The surface this antibody Fv covered on its target, a bacterial chemotaxis protein, was mostly helical, with a few loop residues in between. It mixed leucines and tyrosines with acidic side chains and exposed glycines.

Target sequence: MVTVDTAWTQQALDSLRVVRRKLYAIPESELGAMSLDDQVKYGDSLHQTGLAILKLEAAKLKGVNDQFKEKEEGLKDAAVRLESDASALADAVKIIRVISDGIKLVTNIVTLLR

Starting binder: VH: QVQLVQSGAEVKKPGASVKVSCKASGYTFLTYFIHWVRQAPGQGLEYMGWIFPDLGKTNYAQKFQGRVTMTRDTSISTVYMEVRRLRSDDTAVYYCATLTSSGAVWGQGTLVTVSS VL: DIVMTQSPSSLSASVGDRVTITCRASQNIKIILHWYQHEPGKAPKLLIYAASNLKGGVTSRFSGSGSGTDFTLTISTLQPEDFATYYCLQHGRRPLTFGGGTKVDIK

Modelled complex:
């Protein structure tokens, strides 16, 4: 196990916490107006974002394997891009769809942890 | 393997309340919206609303607004649906379900009978 | 609310018959219509989703078609286990609404 790059992991965490806050902020009225598919994307995206945050918090304390270390900058880039893309939008459905697509890159890298 | 298991049948008098439970197993309880649907005798299925258990967010169909409350207990992976001020036309089988565009998992149903 | 008009309300047919059930939506719902089989005392079972897609594990005797406002469920060769009530469900527009159901009795 090796120590994470504190700056890159912290940037990823900061970005993912913004993404999670945007999901939290979507009101009941908007959630009720969207398709069943978009409701599934909402629930899955919120879960995956929260799980990624928890795993990265743990990685800051426990260290990571070499496979994750090789991907750490890519993870930061994916998380920052996700935050930027989601933050550029106001429409709840578009926000959910962008997060649902972009969180897959984050999830793929985070599965290397632990 | 997702399962939804509901509480047992209930008999109530007009004016009372009923609270039906729906316990989830076999999947992440927090990732799905739980929808409630009922069927009165001789009638079709009627949509009531949903709860998103992770955040406790709810949305009720207009007909039920003000009489229905949905809550959850995340520690036991259970949602609850309460109908207050029961009337005889609230007699129905009540279902919880995860509804998606590609499928659904339904609870077994809970018969609530409202009679004098 | 979208009214789903389902026809017929009931029918009787023999094993081996082709059965056709229709739903008409009061407004365009694109293809966001699902077909359920419901036996008394059991939970509804999804057969067809998004108008024409067969749910995994469901026999290919069931098929669905349609878009917009007119939708059809077909049972190609009726079997004894197909005795049930069939419902369409739309989610093309909020709130979700069901058709009135079609009870299929086997002669």
């Amino acid at each position: 196990m090796v120590t994470v790059d504190t700056a890159w992991t912290q940037q990823a965490l900061d970005s993912l916490r913004v993404v999670r806050r945007k999901l939290y902020a979507i009101p009941e009225s908007e959630l009720g107006a969207m398709s069943l598919d978009d409701q599934v994307k909402y629930g899955d995206s919120l879960h995956q974002t929260g799980l990624a945050i928890l795993k990265l918090e743990a990685a800051k304390l426990k260290g990571v394997n070499d496979q994750f270390k090789e991907k750490e900058e890519g993870l930061k880039d994916a998380a920052v891009r996700l935050e930027s893309d989601a933050s550029a939008l106001a429409d709840a459905v578009k926000i959910i769809r962008v997060i649902s697509d972009g969180i897959k890159l984050v999830t793929n890298i985070v599965t290397l942890l632990r | 393997q997702v399962q939804l298991v509901q509480s047992g049948a209930e008999v109530k008098k007009p004016g009372a309340s009923v609270k039906v439970s729906c316990k989830a197993s076999g999947y992440t309880f927090l990732t799905y919206f739980i929808h409630w649907v009922r069927q009165a005798p001789g009638q079709g299925l009627e949509y009531m609303g949903w709860i998103f258990p992770d955040l406790g967010k709810t949305n009720y169909a207009q007909k039920f607004q003000g009489r229905v409350t949905m809550t959850r207990d995340t520690s036991i992976s259970t949602v609850y649906m309460e109908v207050r001020r029961l009337r005889s036309d609230d007699t129905a089988v009540y279902y919880c379900a995860t509804l998606t565009s590609s499928g659904a998992v339904w609870g077994q149903g809970t018969l609530v009978t409202v009679s004098s | 609310d979208i009214v789903m008009t389902q026809s017929p309300s009931s029918l009787s047919a023999s094993v081996g018959d082709r059965v056709t059930i229709t739903c008409r939506a009061s407004q365009n719902i694109k293809i966001i219509l699902h077909w359920y089989q419901h036996e008394p005392g059991k939970a509804p079972k999804l057969l067809i989703y998004a108008a024409s897609n067969l749910k995994g594990g469901v026999t290919s005797r069931f098929s669905g078609s349609g878009s917009g406002t007119d939708f059809t469920l077909t049972i190609s060769t009726l079997q004894p286990e197909d005795f049930a009530t069939y419902y369409c469900l739309q989610h093309g527009r909020r709130p979700l609404t069901f058709g009135g159901g079609t009870k299929v009795d086997i002669k």

Structures and outcomes alike came from computational prediction, with nothing measured in a lab. Binder positions are marked HC (heavy chain) or LC (light chain) and numbered sequentially along each chain, while unmarked residues belong to the target. Each round started from the parent sequence, the best design so far, and only improvements were carried forward.

Round 1 replaced I with Y at LC position 32, which had no steady hold on the target. The predicted effect on binding was neutral. The tyrosine found no partner either, and LC H91 lost its hydrogen bond to the L36 backbone.

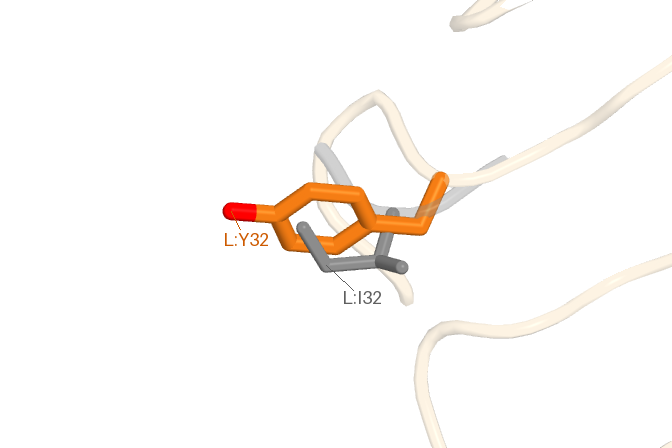
I to Y at LC 32, with the old side chain gray and the new one orange; target residues, blue elsewhere, are too distant to appear. Only one of the repeated predictions is pictured each time, with dashes for its possible hydrogen bonds; the text follows the consensus of the predictions, so the two can differ.

Round 2 changed W to Y at HC position 50, which lay against E28, L31 and G32, and S to N at HC 101, which hydrogen-bonded to D37. Swapping these in left a far weaker predicted binder. It could not be placed reliably on the target, so there were no contacts to interpret.

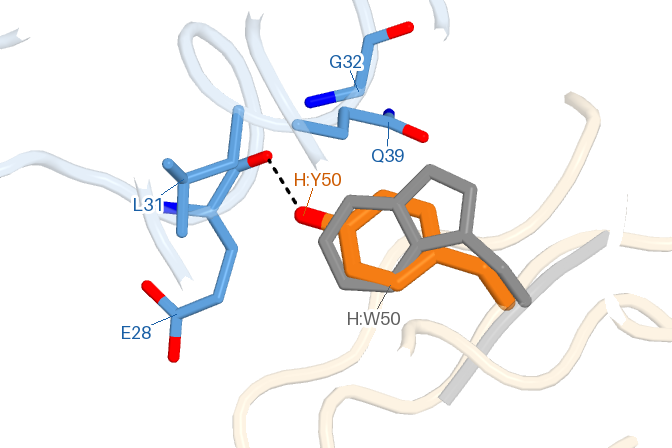
W to Y at HC 50, beside E28, L31, G32 and Q39.

Round 3 made three HC replacements: T to I at position 31, which rested on G43 and H47; D to K at 54, which grazed L46; and S to R at 101, the partner of D37. The result was modelled as a worse binder. The isoleucine kept the old contacts, the lysine leaned on L46 and the arginine formed a salt bridge with D37, none of which explained the decline.

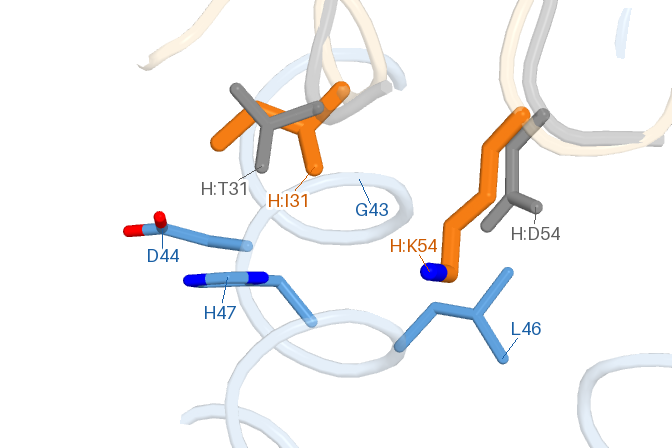
T to I at HC 31 and D to K at HC 54, with G43, D44, L46 and H47.

Round 4 tried T to S at HC position 31, over G43 and H47, with R to K at LC 94, which touched G32 and A33 and hydrogen-bonded to the G32 backbone. Predicted binding went down. The serine kept only G43, and the lysine merely brushed S29 and G32. Contacts with D37, V40 and L46 also slipped elsewhere, and the losses apparently outweighed gains at D44 and H47.

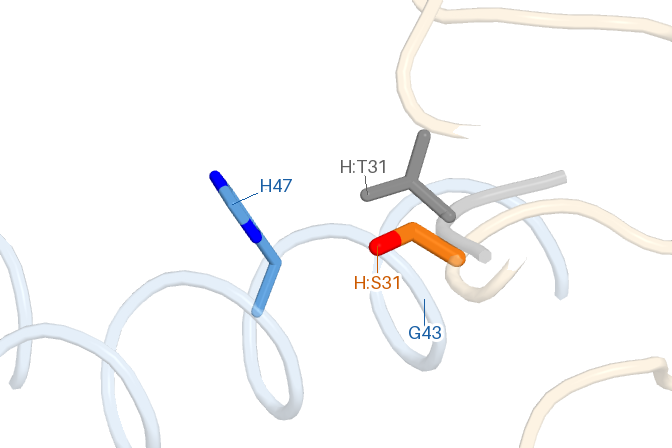
T to S at HC 31, near G43 and H47.

Round 5 changed L to F at HC position 55, which sat against Y24 and L46. Relative to the parent sequence, this sharply lowered predicted affinity. No dependable bound arrangement emerged, perhaps because the rigid ring was too bulky for the site.

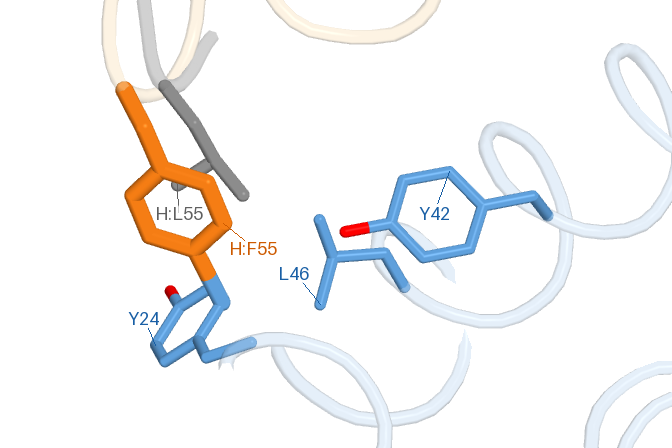
L to F at HC 55, among Y24, Y42 and L46.

Round 6 made three LC replacements: I to D at position 31, which had no steady contact; H to F at 91, which touched S35 and L36 and bonded to the L36 backbone; and R to G at 94, which engaged G32 and A33. The predicted effect was favorable, and all three entered the parent sequence.

The aspartate stayed out of contact. LC F91 rested on L36 and made a backbone-to-backbone hydrogen bond with it, while LC G94 bonded likewise to A33 and M34. Glycine's flexibility may have helped the two main chains pair up, though no replacement was tested alone.

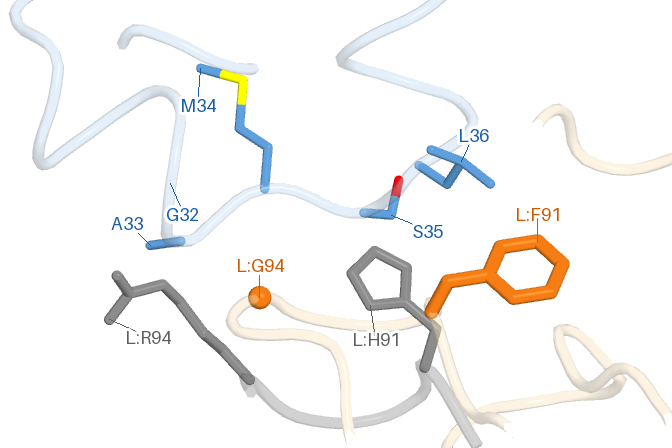
H to F at LC 91 and R to G at LC 94, along G32 through L36.

Round 7 combined L to S at HC position 99, which pressed on L36, with I to Y at LC 32, still out of contact. The swaps gave a stronger predicted binder, and both were kept. The serine only skimmed L36 and V40, and the tyrosine reached S35. HC Y32 gained a hydrogen bond to D44 and HC T31 met G43, while HC T100 released V40 and HC S101 released D37. The binder may have settled differently around the smaller side chain, but the parent sequence had changed since round 1, so the serine could not take sole credit.

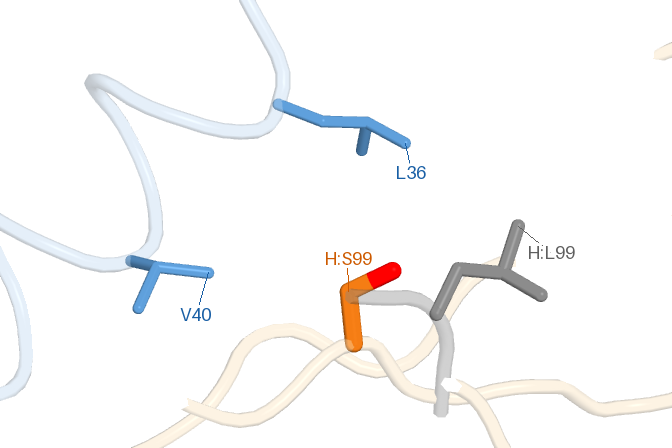
L to S at HC 99, next to L36 and V40.

Round 8 changed H to I at HC position 35, which touched L36 and hydrogen-bonded to Q39. The prediction was a much worse binder. Isoleucine made no lasting contact, and nearby binder residues lost G43 and D44, although HC N59 gained G32. Histidine's flat, polar ring probably suited this spot better than a branched hydrocarbon.

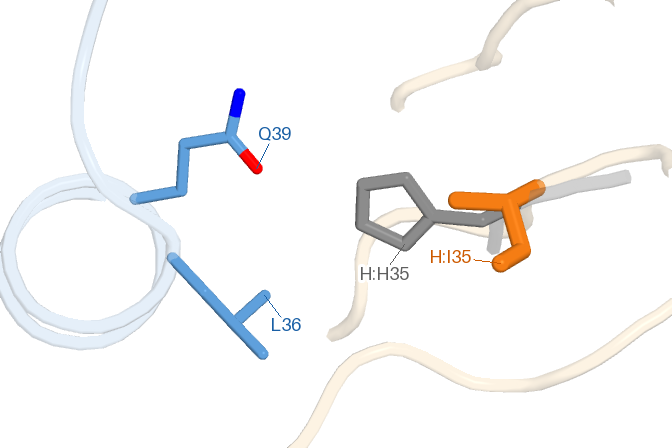
H to I at HC 35, with L36 and Q39.

Round 9 changed Y to R at HC position 32, which lay on V40 and bonded to D44, and G to L at LC 92, which grazed M34 and S35. Predicted binding stayed put. The arginine formed a salt bridge with D44 and the leucine's backbone bonded to that of S35, possibly offsetting lost contacts with V40 and G43.

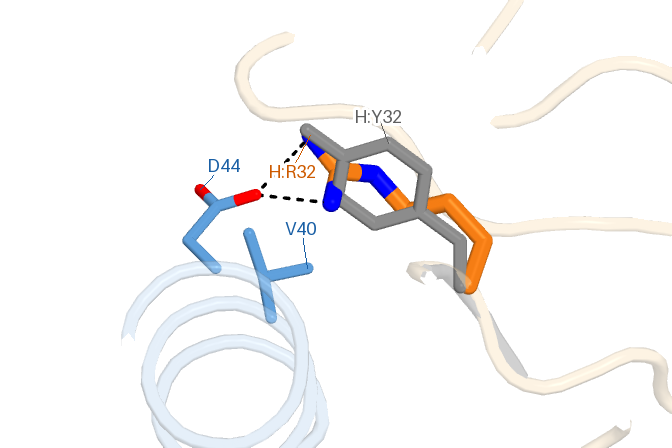
Y to R at HC 32, beside V40 and D44.

Round 10 changed F to Y at LC position 91, which held L36 through packing and a backbone hydrogen bond. This raised predicted affinity over the parent sequence and was carried forward. The tyrosine kept the same interactions and LC Y32 lost S35, so the contacts did not reveal why the added hydroxyl helped.

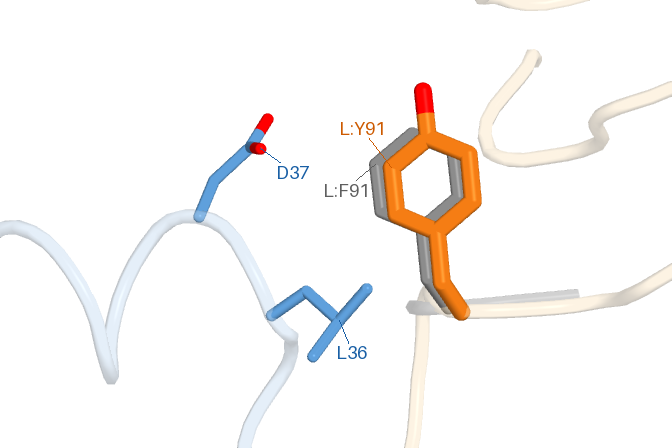
F to Y at LC 91, near L36 and D37.

Round 11 changed F to I at HC position 33, which nestled against L31, Q39 and Y42. The computed effect was strongly unfavorable for binding. Isoleucine kept L31 and Q39 but missed Y42, suggesting that the ring's reach or its aromatic contact mattered.

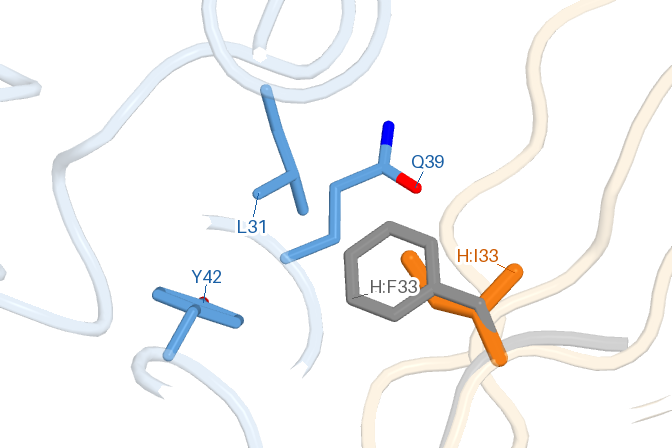
F to I at HC 33, among L31, Q39 and Y42.

Round 12 changed T to P at HC position 28, which only brushed H47. Swapping in proline left a binder predicted to be about as good. It made no steady contact, as might be expected at the rim, and HC L55 slipped off L46 at no evident cost.

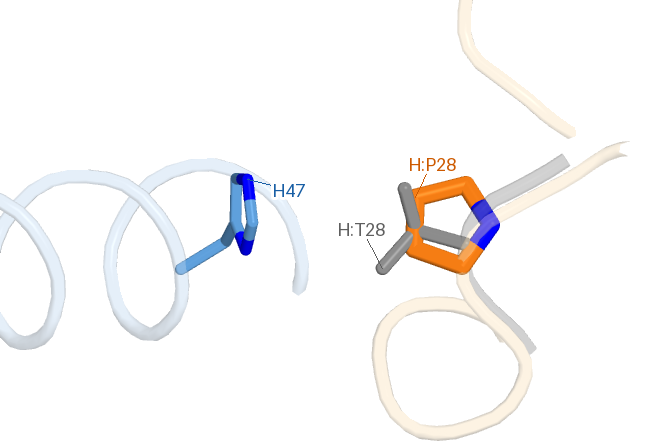
T to P at HC 28, near H47.

Round 13 changed F to H at HC position 52, which covered Y42, G43 and L46; R to M at LC 93, which skimmed A33 through S35; and G to P at LC 94, backbone-bonded to A33. This was modelled as a far worse binder. The histidine held only Y42, the methionine held nothing, and the proline touched G32 and A33 without the hydrogen bond. LC Y91 also lost its bond to L36. Either the smaller, more polar ring or proline's rigid backbone, which lacks an amide hydrogen, could have contributed.

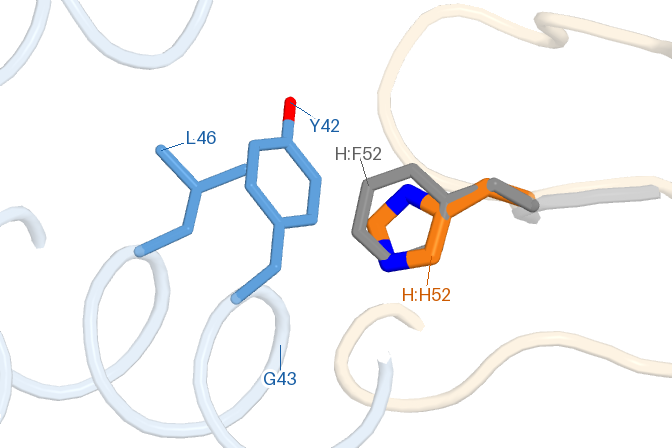
F to H at HC 52, with Y42, G43 and L46.

Round 14 changed N to R at HC position 59, in glancing contact with E28, S29 and G32. Computed binding hardly moved. The arginine settled on S29 while HC T58 lost a backbone hydrogen bond to E28, plausibly an even trade.

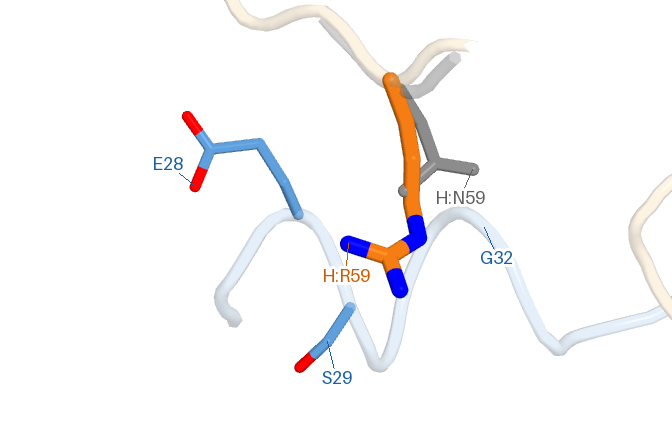
N to R at HC 59, beside E28, S29 and G32.

Round 15 replaced three lightly engaged residues: D to Y at HC position 54, near L46; S to I at HC 101, near V40 and D44; and P to G at LC 95, near G32. Predicted affinity fell far below that of the parent sequence. The tyrosine met L46, the isoleucine met V40 and the glycine bonded to the G32 backbone, but HC Y32 lost V40 and D44. The new residues may have disturbed the surrounding loops.

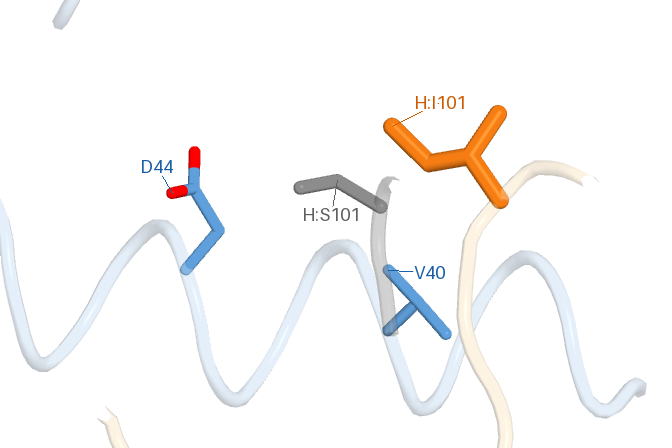
S to I at HC 101, with V40 and D44.

Round 16 changed L to I at HC position 55, against Y24 and L46; T to L at HC 100, which grazed V40; and Y to H at LC 91, which gripped L36. The predicted effect on binding was heavily unfavorable. The isoleucine lost L46, the leucine just reached L36, and the histidine touched L36 without the backbone bond. Contacts with V40, G43 and D44 loosened too, so the damage may have had several sources.

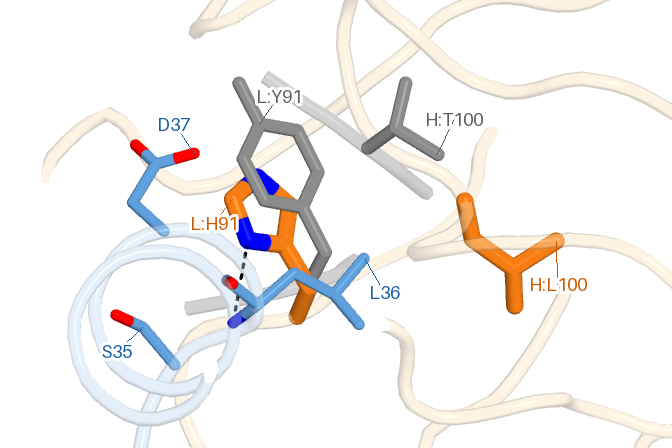
Y to H at LC 91 and T to L at HC 100, around S35, L36 and D37.

Round 17 changed Y to I at HC position 32, the partner of V40 and D44, along with G to M at LC 92 and R to Y at LC 93, both loosely near M34 and S35. The swaps left predicted binding about level. The isoleucine lost contact, the methionine's backbone bonded to S35 and the tyrosine brushed A33 and M34. Elsewhere HC H35 bonded to Q39 and LC Y32 met S35, so the gains may have balanced the losses.

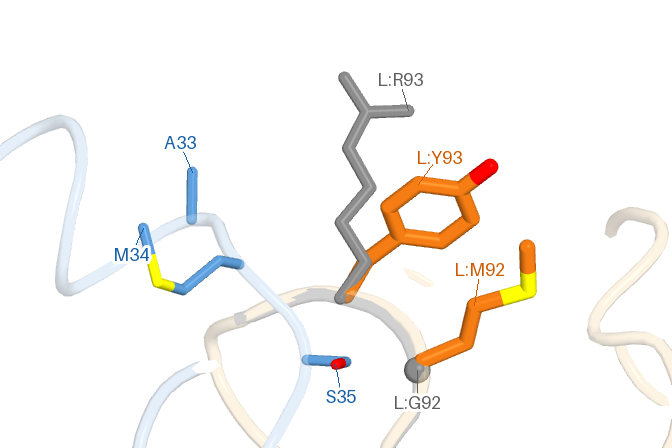
G to M at LC 92 and R to Y at LC 93, along A33, M34 and S35.

The best design was therefore the one from round 10, predicted to bind far better than the start and with a confidently modelled interface. It carried L to S at HC 99 and, on the LC, I to D at 31, I to Y at 32, H to Y at 91 and R to G at 94.

Final binder: VH: QVQLVQSGAEVKKPGASVKVSCKASGYTFLTYFIHWVRQAPGQGLEYMGWIFPDLGKTNYAQKFQGRVTMTRDTSISTVYMEVRRLRSDDTAVYYCATSTSSGAVWGQGTLVTVSS VL: DIVMTQSPSSLSASVGDRVTITCRASQNIKDYLHWYQHEPGKAPKLLIYAASNLKGGVTSRFSGSGSGTDFTLTISTLQPEDFATYYCLQYGRGPLTFGGGTKVDIK

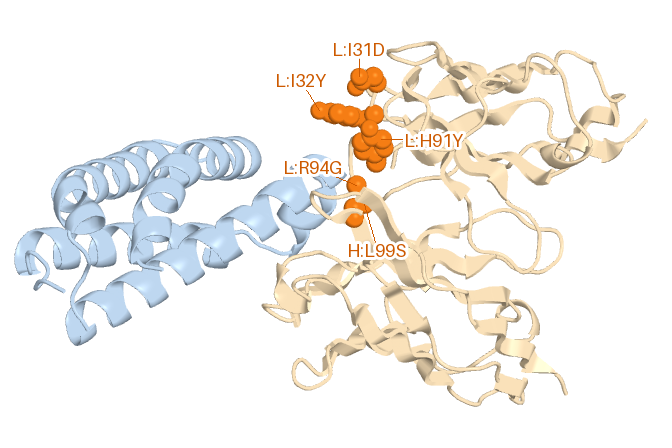
The final complex, with the target pale blue, the binder pale orange and side chains that differ from the start as orange spheres.

Overall, the predictions favored a binder that laid aromatic rings across L31, G32, Y42, G43 and L46, using F at HC 33, W at HC 50 and F at HC 52, though only the first was tested alone. They also favored L at HC 55 against Y24, and H at HC 35 beside L36. HC K57, never varied, bonded to the Y24 and I26 backbone, and D44 accepted either Y or R at HC 32. Along A33 through L36, the preference was for main-chain hydrogen bonds, with Y at LC 91 and, on the evidence of combined replacements, G at LC 94 and a small S nearby at HC 99.

The clearest things to avoid were isoleucine at HC 33 or 35 and phenylalanine at HC 55, with proline at LC 94 also suspect. HC 28, HC 59 and LC 92 tolerated change without benefit, and extra contacts, even salt bridges, did not reliably raise predicted affinity.